Q: An arginine sits on a strand of the head-to-tail stopper, our target, with a tryptophan from a 73-residue helical minibinder lying against it.

The target's sequence is MAVVLADRQLTVRVLDHPWARDANGVPIPPDPNQKPAARGTWPGAALEQQDGSWSLRLDPAAWPVEPGDTVEDETGMTWTITTARVHRVPGVPAVDYVQATATLNPPEVP

The starting binder's sequence is SPEEEMSLEEDLEELIELMKNQPNISTLRWVLGMAAELEAAFKAVGDKEGLELVREFEKKVEEIAREKGIKLN

How do the two fit together?

A: Binder helix 3 lies across the target's strands, bringing W30 and M34 against that arginine, R57. Binder Q22 reaches target residues E48 to Q50, while acidic residues early in the binder meet target R85, H87 and R88. All structures and binding effects here are computed, not measured.

Q: What happens with the binder substitutions E37D, L38E and V45K?

A: They are expected to hurt. On helix 3, E37 originally rests against target M1 and V4, L38 against V95, and V45 just reaches G91 and V92. The variant cannot be placed reliably. Adding charges opposite such nonpolar loops is a plausible cause.

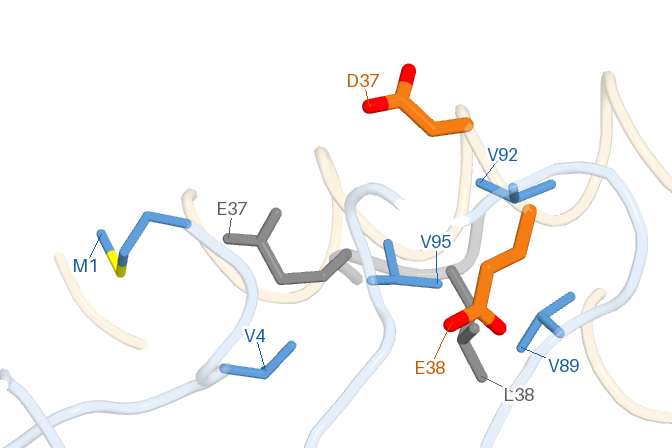
L38E and E37D near target M1, V4 and V95, with old side chains gray, new ones orange and target residues blue. Dashes in these pictures mark polar contacts in a single prediction; the text goes by what most predictions agree on, which may be fewer bonds.

Q: What about E4I with W30F?

A: Predicted binding is about the same, so the start remains the best design so far. On helix 1, I4 loses E4's contacts with target W63 and V86. F30 keeps most of the tryptophan's strand contacts but gives up target L56 and a backbone hydrogen bond to R57. Gains elsewhere, including binder T27 against target L47, may compensate.

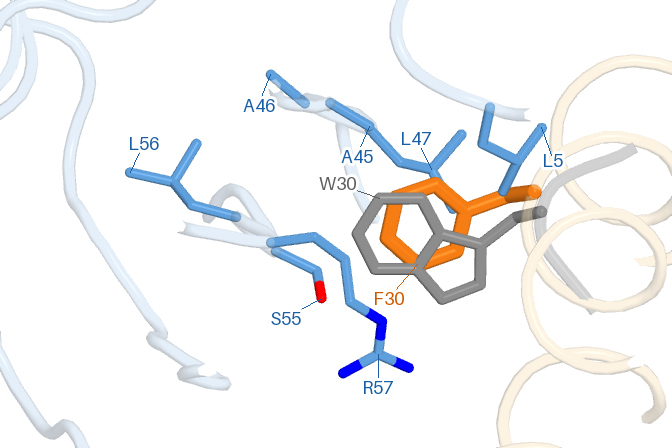
W30F beside target A45, L47, L56 and R57.

Q: And E4M, N21Q and Q22L?

A: This design is expected to be a weaker binder, and its position on the target is uncertain. The binder's loop residue Q22 hydrogen-bonds to the backbone of target E48 and Q50, which a leucine side chain cannot do. That may matter, though the substitutions at E4 and at N21, which grazes target Q50, could contribute.

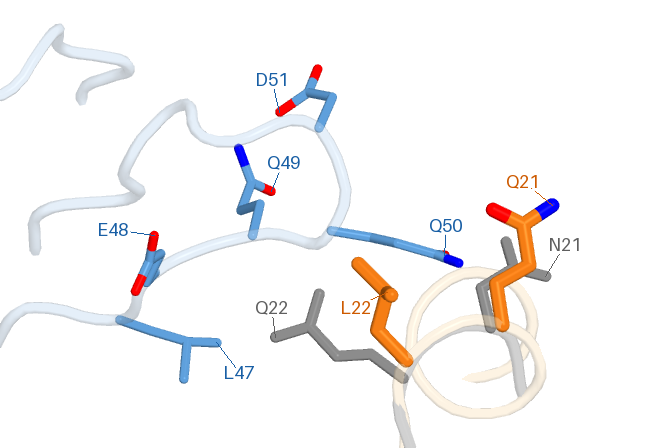
Q22L and N21Q, overlaid on the earlier design's pose, near target E48, Q49 and Q50.

Q: How do E5Q, W30I and E37V fare?

A: The design is predicted to bind more weakly. No dependable arrangement emerges, so only the old contacts offer clues. E5Q removes the charge paired with target R88, W30I replaces a broad ring lying over the strands with a small branched group, and E37V shortens the side chain beside target M1 and V4.

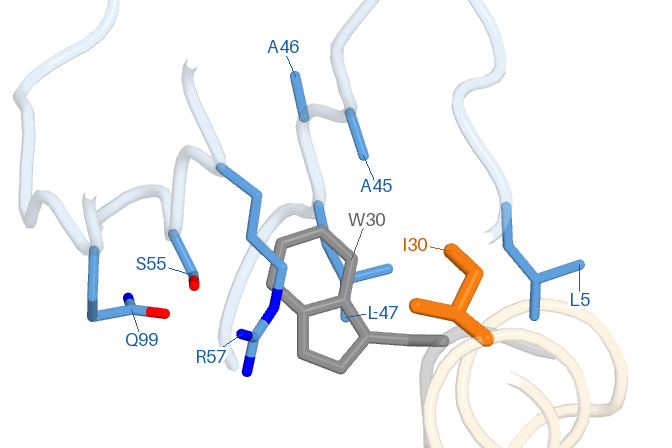
W30I beside target A45, L47, S55 and R57.

Q: What do L15F, L18D and S26N do?

A: Together they are expected to hurt, and the docking becomes unclear. The original residues only skim the target: L15 at R57, L18 at L47 and Q49, and S26 at L47. Such light contacts explain little, though aspartate in place of leucine could destabilize helix 2.

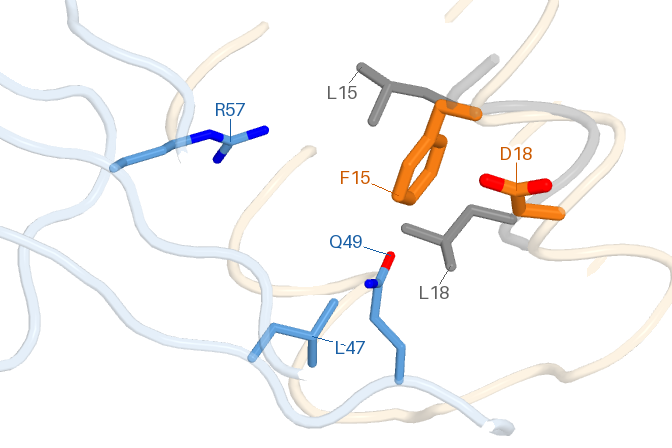
L15F and L18D, overlaid on the earlier design's pose, near target L47, Q49 and R57.

Q: How about E4Q with Q22M?

A: Weaker binding is predicted, with no settled placement. Methionine is similar to glutamine in length but lacks the amide that suits the backbone of target E48 and Q50. As with Q22L, binder position 4 changes too, so the cause is not isolated.

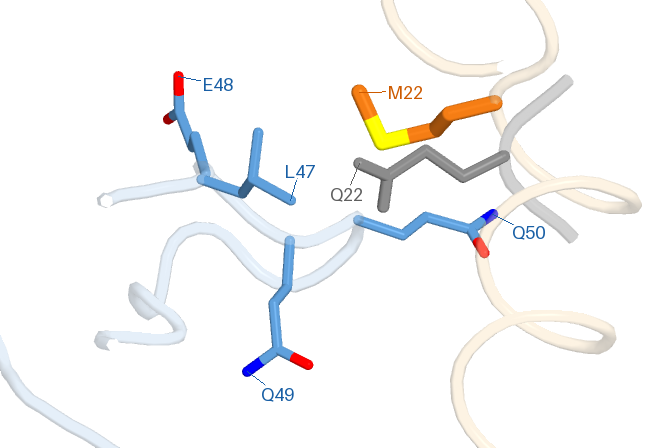
Q22M beside target L47, E48, Q49 and Q50.

Q: What does K60E do alone?

A: It is expected to help, and it is carried forward in the best design so far. Neither lysine nor glutamate at this helix 4 position keeps contact with the target. Elsewhere, binder W30 gains target L5 and loses its backbone hydrogen bond to R57. These contacts do not explain the gain; an effect on the binder's charge balance is possible.

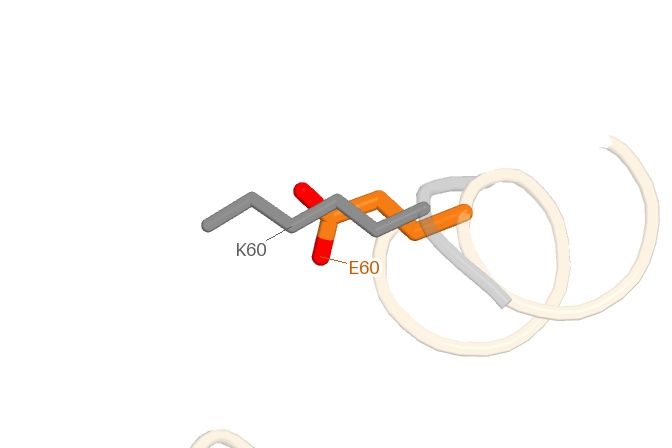
K60E, with no target residue near enough to be drawn.

Q: Building on that, what about E13Q, W30F and L38W?

A: This design is expected to be a much weaker binder, and it has no trustworthy fit. Binder E13 has no lasting target contact to lose. W30F shrinks the ring over the target's strands, while L38W enlarges the side chain beside target V95. Their effects cannot be separated here.

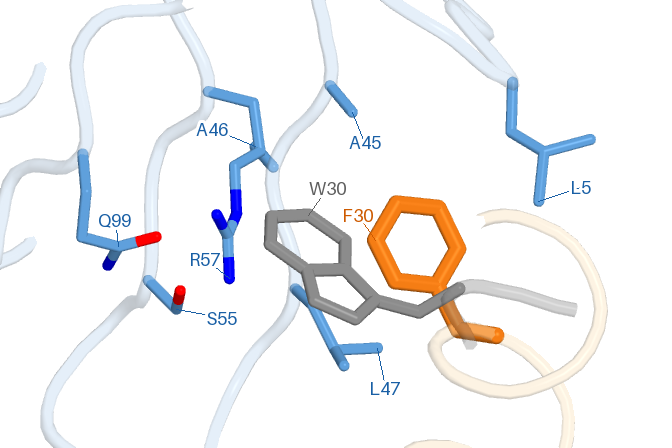
W30F near target L5, A45, L47 and R57.

Q: And E4S with D11R?

A: The pair is expected to hurt badly, leaving the complex poorly defined. In the best design so far, E4 no longer holds a steady contact, but the loop residue D11 rests on target H87 and hydrogen-bonds to it. A long, positive arginine could break that bond and repel nearby target R85.

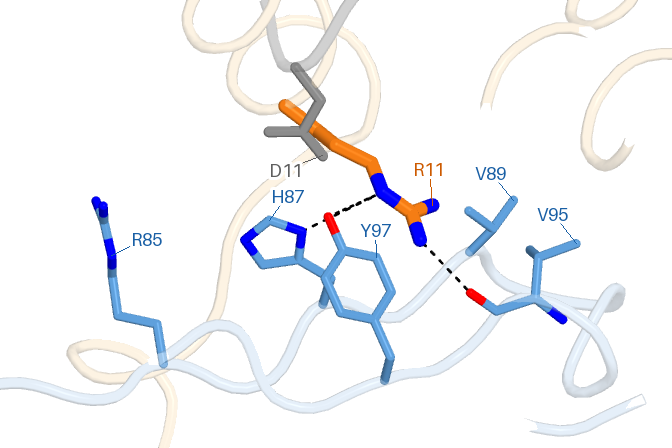
D11R near target R85, H87 and Y97.

Q: What does W30F do by itself?

A: The design is predicted to bind more weakly. F30 still lies against target A45, L47, S55 and R57, but it loses L5, A46 and L56. Phenylalanine's single ring appears too small to cover the surface that tryptophan spans.

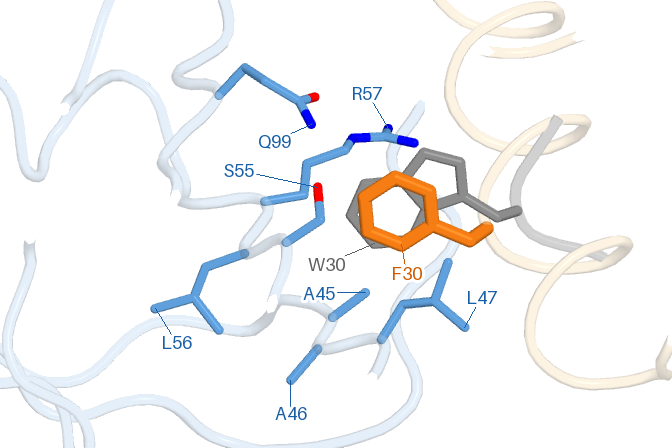
W30F beside target A45, A46, L47, L56 and R57.

Q: What follows from M34R and L38P?

A: Far weaker binding is predicted, without a reliable docked position. Binder M34 nestles against target R57 and Y97, so arginine there would bring two positive charges together. Proline replaces the leucine touching target V95 and may also distort helix 3, since it cannot donate a backbone hydrogen bond.

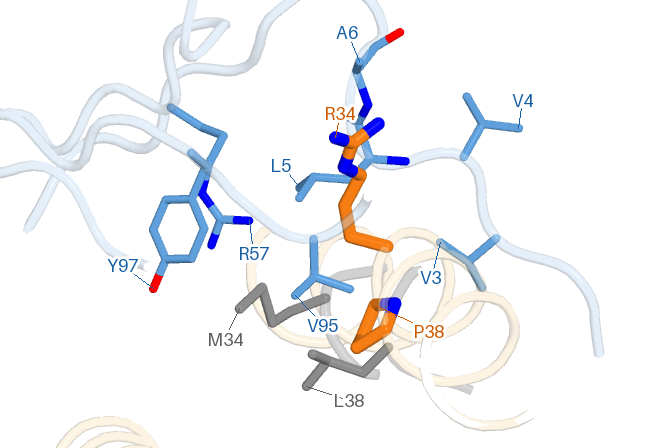
M34R and L38P, overlaid on the earlier design's pose, near target R57, V95 and Y97.

Q: How does Q22S with T27Y compare?

A: It is expected to be a much weaker binder, and its orientation is unresolved. Serine is probably too short to keep binder Q22's hydrogen bonds to the backbone of target E48 and Q50. Binder T27 only brushes target L47, where a bulky tyrosine might crowd the interface.

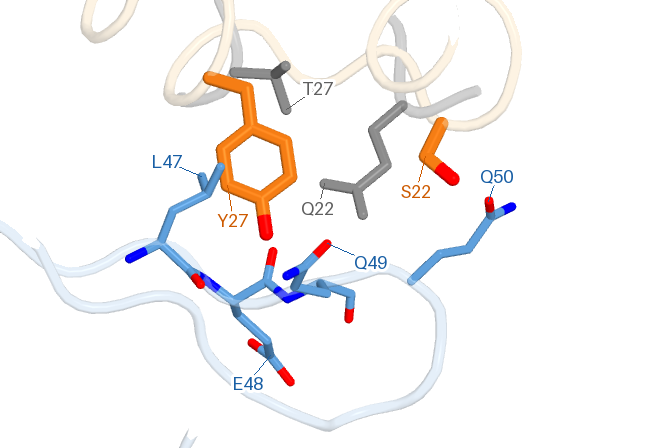
Q22S and T27Y, overlaid on the earlier design's pose, near target L47, E48 and Q50.

Q: What about L8F and R29E?

A: They are expected to hurt greatly, and no clear binding mode remains. Binder L8 makes only glancing contact with target V89, but R29 on helix 3 forms a salt bridge with target D7 and a hydrogen bond to the backbone of V4. Reversing its charge would likely sacrifice both and repel D7.

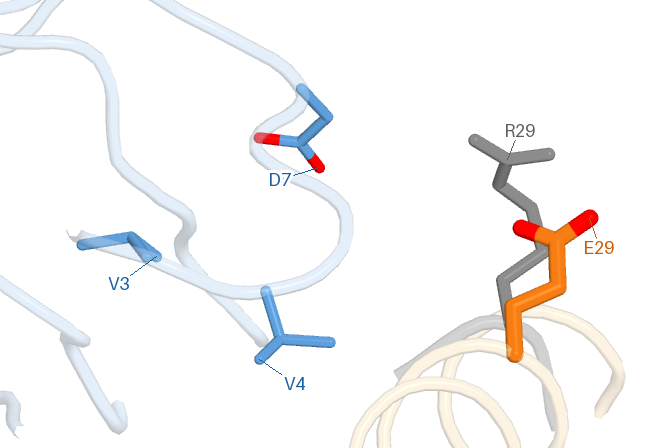
R29E near target V3, V4 and D7.

Q: And D11Y, M34R and L72F?

A: This combination is predicted to bind more weakly, with an uncertain placement. D11Y replaces the carboxylate bonded to target H87, and M34R again sets a positive charge near target R57. Either seems a likelier cause than the substitution at binder L72, which scarcely reaches target V3.

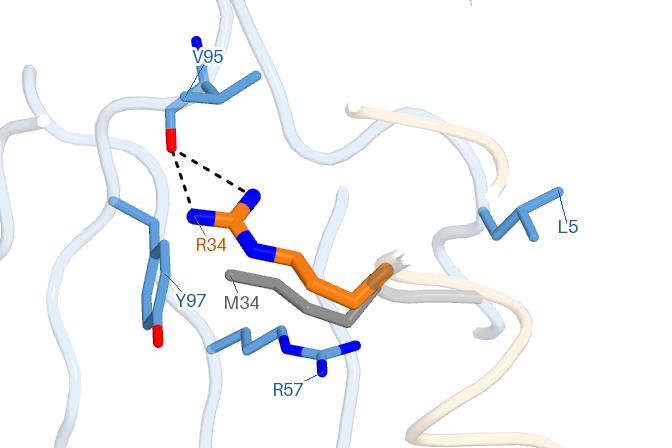
M34R near target L5, R57 and Y97.

Q: What happens with S7I, E37Q and L38W?

A: The design is expected to be a stronger binder, and all three join K60E in the best design so far. Binder E37 touches target L5 beforehand, whereas Q37 lies against M1, V4 and Y97 and hydrogen-bonds to R57 and the backbone of V4. An amide can both donate and accept hydrogen bonds, which may suit this spot.

Binder W38 trades leucine's contact with target V95 for packing and a hydrogen bond with Y97, and binder I7 lightly meets target R85. The whole binder shifts, gaining a hydrogen bond from its R29 to the backbone of target L5 and losing the salt bridge from its E14 to target R85. No single substitution can take the credit, and L38W also appears in an earlier design predicted to be much weaker.

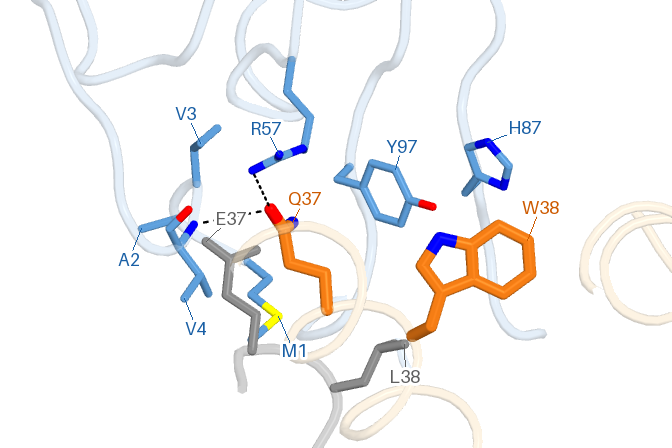
E37Q and L38W near target M1, V4, R57 and Y97.

Q: How do N21L and M34L fare?

A: This design is predicted to bind more tightly and becomes the best design so far. On helix 2, L21 stays against target Q50, though N21's backbone hydrogen bond is gone. Binder L34 keeps target R57 and Y97 but loses Q99. Meanwhile, binder E9 gains a salt bridge with target R85 and contact with H87, and binder M6 reaches target P90. Leucine favors helices and may steady this arrangement, but neither substitution is isolated.

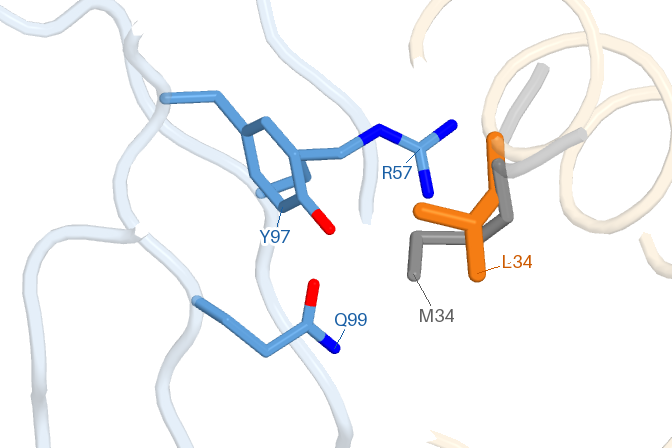
M34L beside target R57, Y97 and Q99.

Q: What does W30F do in this setting?

A: It is expected to hurt. F30 retains target A45, A46, L47 and S55 and the backbone hydrogen bond to R57, but no longer packs against L56, R57 or Q99. The new contacts of binder M6 and E9 also disappear, suggesting that the larger ring helps seat the whole binder.

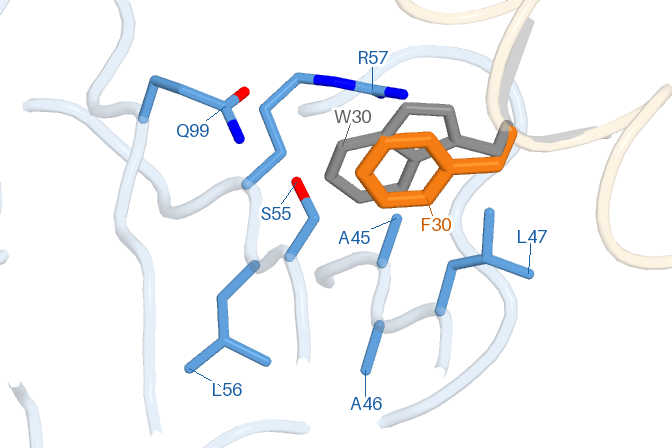
W30F beside target L47, S55, L56, R57 and Q99.

Q: Which design comes out best overall?

A: The one carrying S7I, N21L, M34L, E37Q, L38W and K60E. It is predicted to bind far more tightly than the start, and its interface is modelled with confidence.

Its sequence is SPEEEMILEEDLEELIELMKLQPNISTLRWVLGLAAQWEAAFKAVGDKEGLELVREFEKEVEEIAREKGIKLN

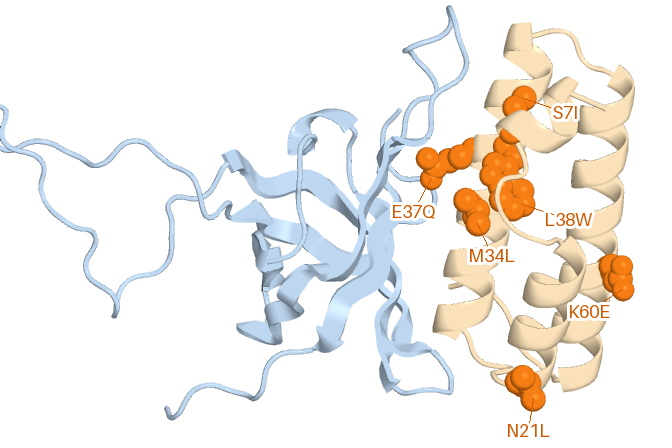
The whole final complex, with the target pale blue, the binder pale orange and side chains that differ from the start as orange spheres.

Q: So what does this target want from a binder?

A: The predictions most clearly favor tryptophan at binder position 30, spread over target A45 to L47 and S55 to R57. Phenylalanine alone is expected to hurt in both settings, although it comes out about even alongside E4I. Further along helix 3, they favor a nonpolar residue at 34 against target R57 and Y97, with glutamine at 37 bonding to the backbone of target V4 and tryptophan at 38 meeting target Y97.

Around that core, the favored binder has leucine at 21 against target Q50, glutamine at 22 for the backbone of target E48 and Q50, arginine at 29 beside the target's N-terminal stretch, and an acidic loop at 9 to 11 near target R85 and H87.

The predictions disfavor designs that put arginine at binder position 11 or 34, reverse the charge at 29, remove the amide at 22, or place glutamate or proline at 38. Apart from position 30, these interface preferences rest on contacts and combined substitutions, so each is less certain on its own.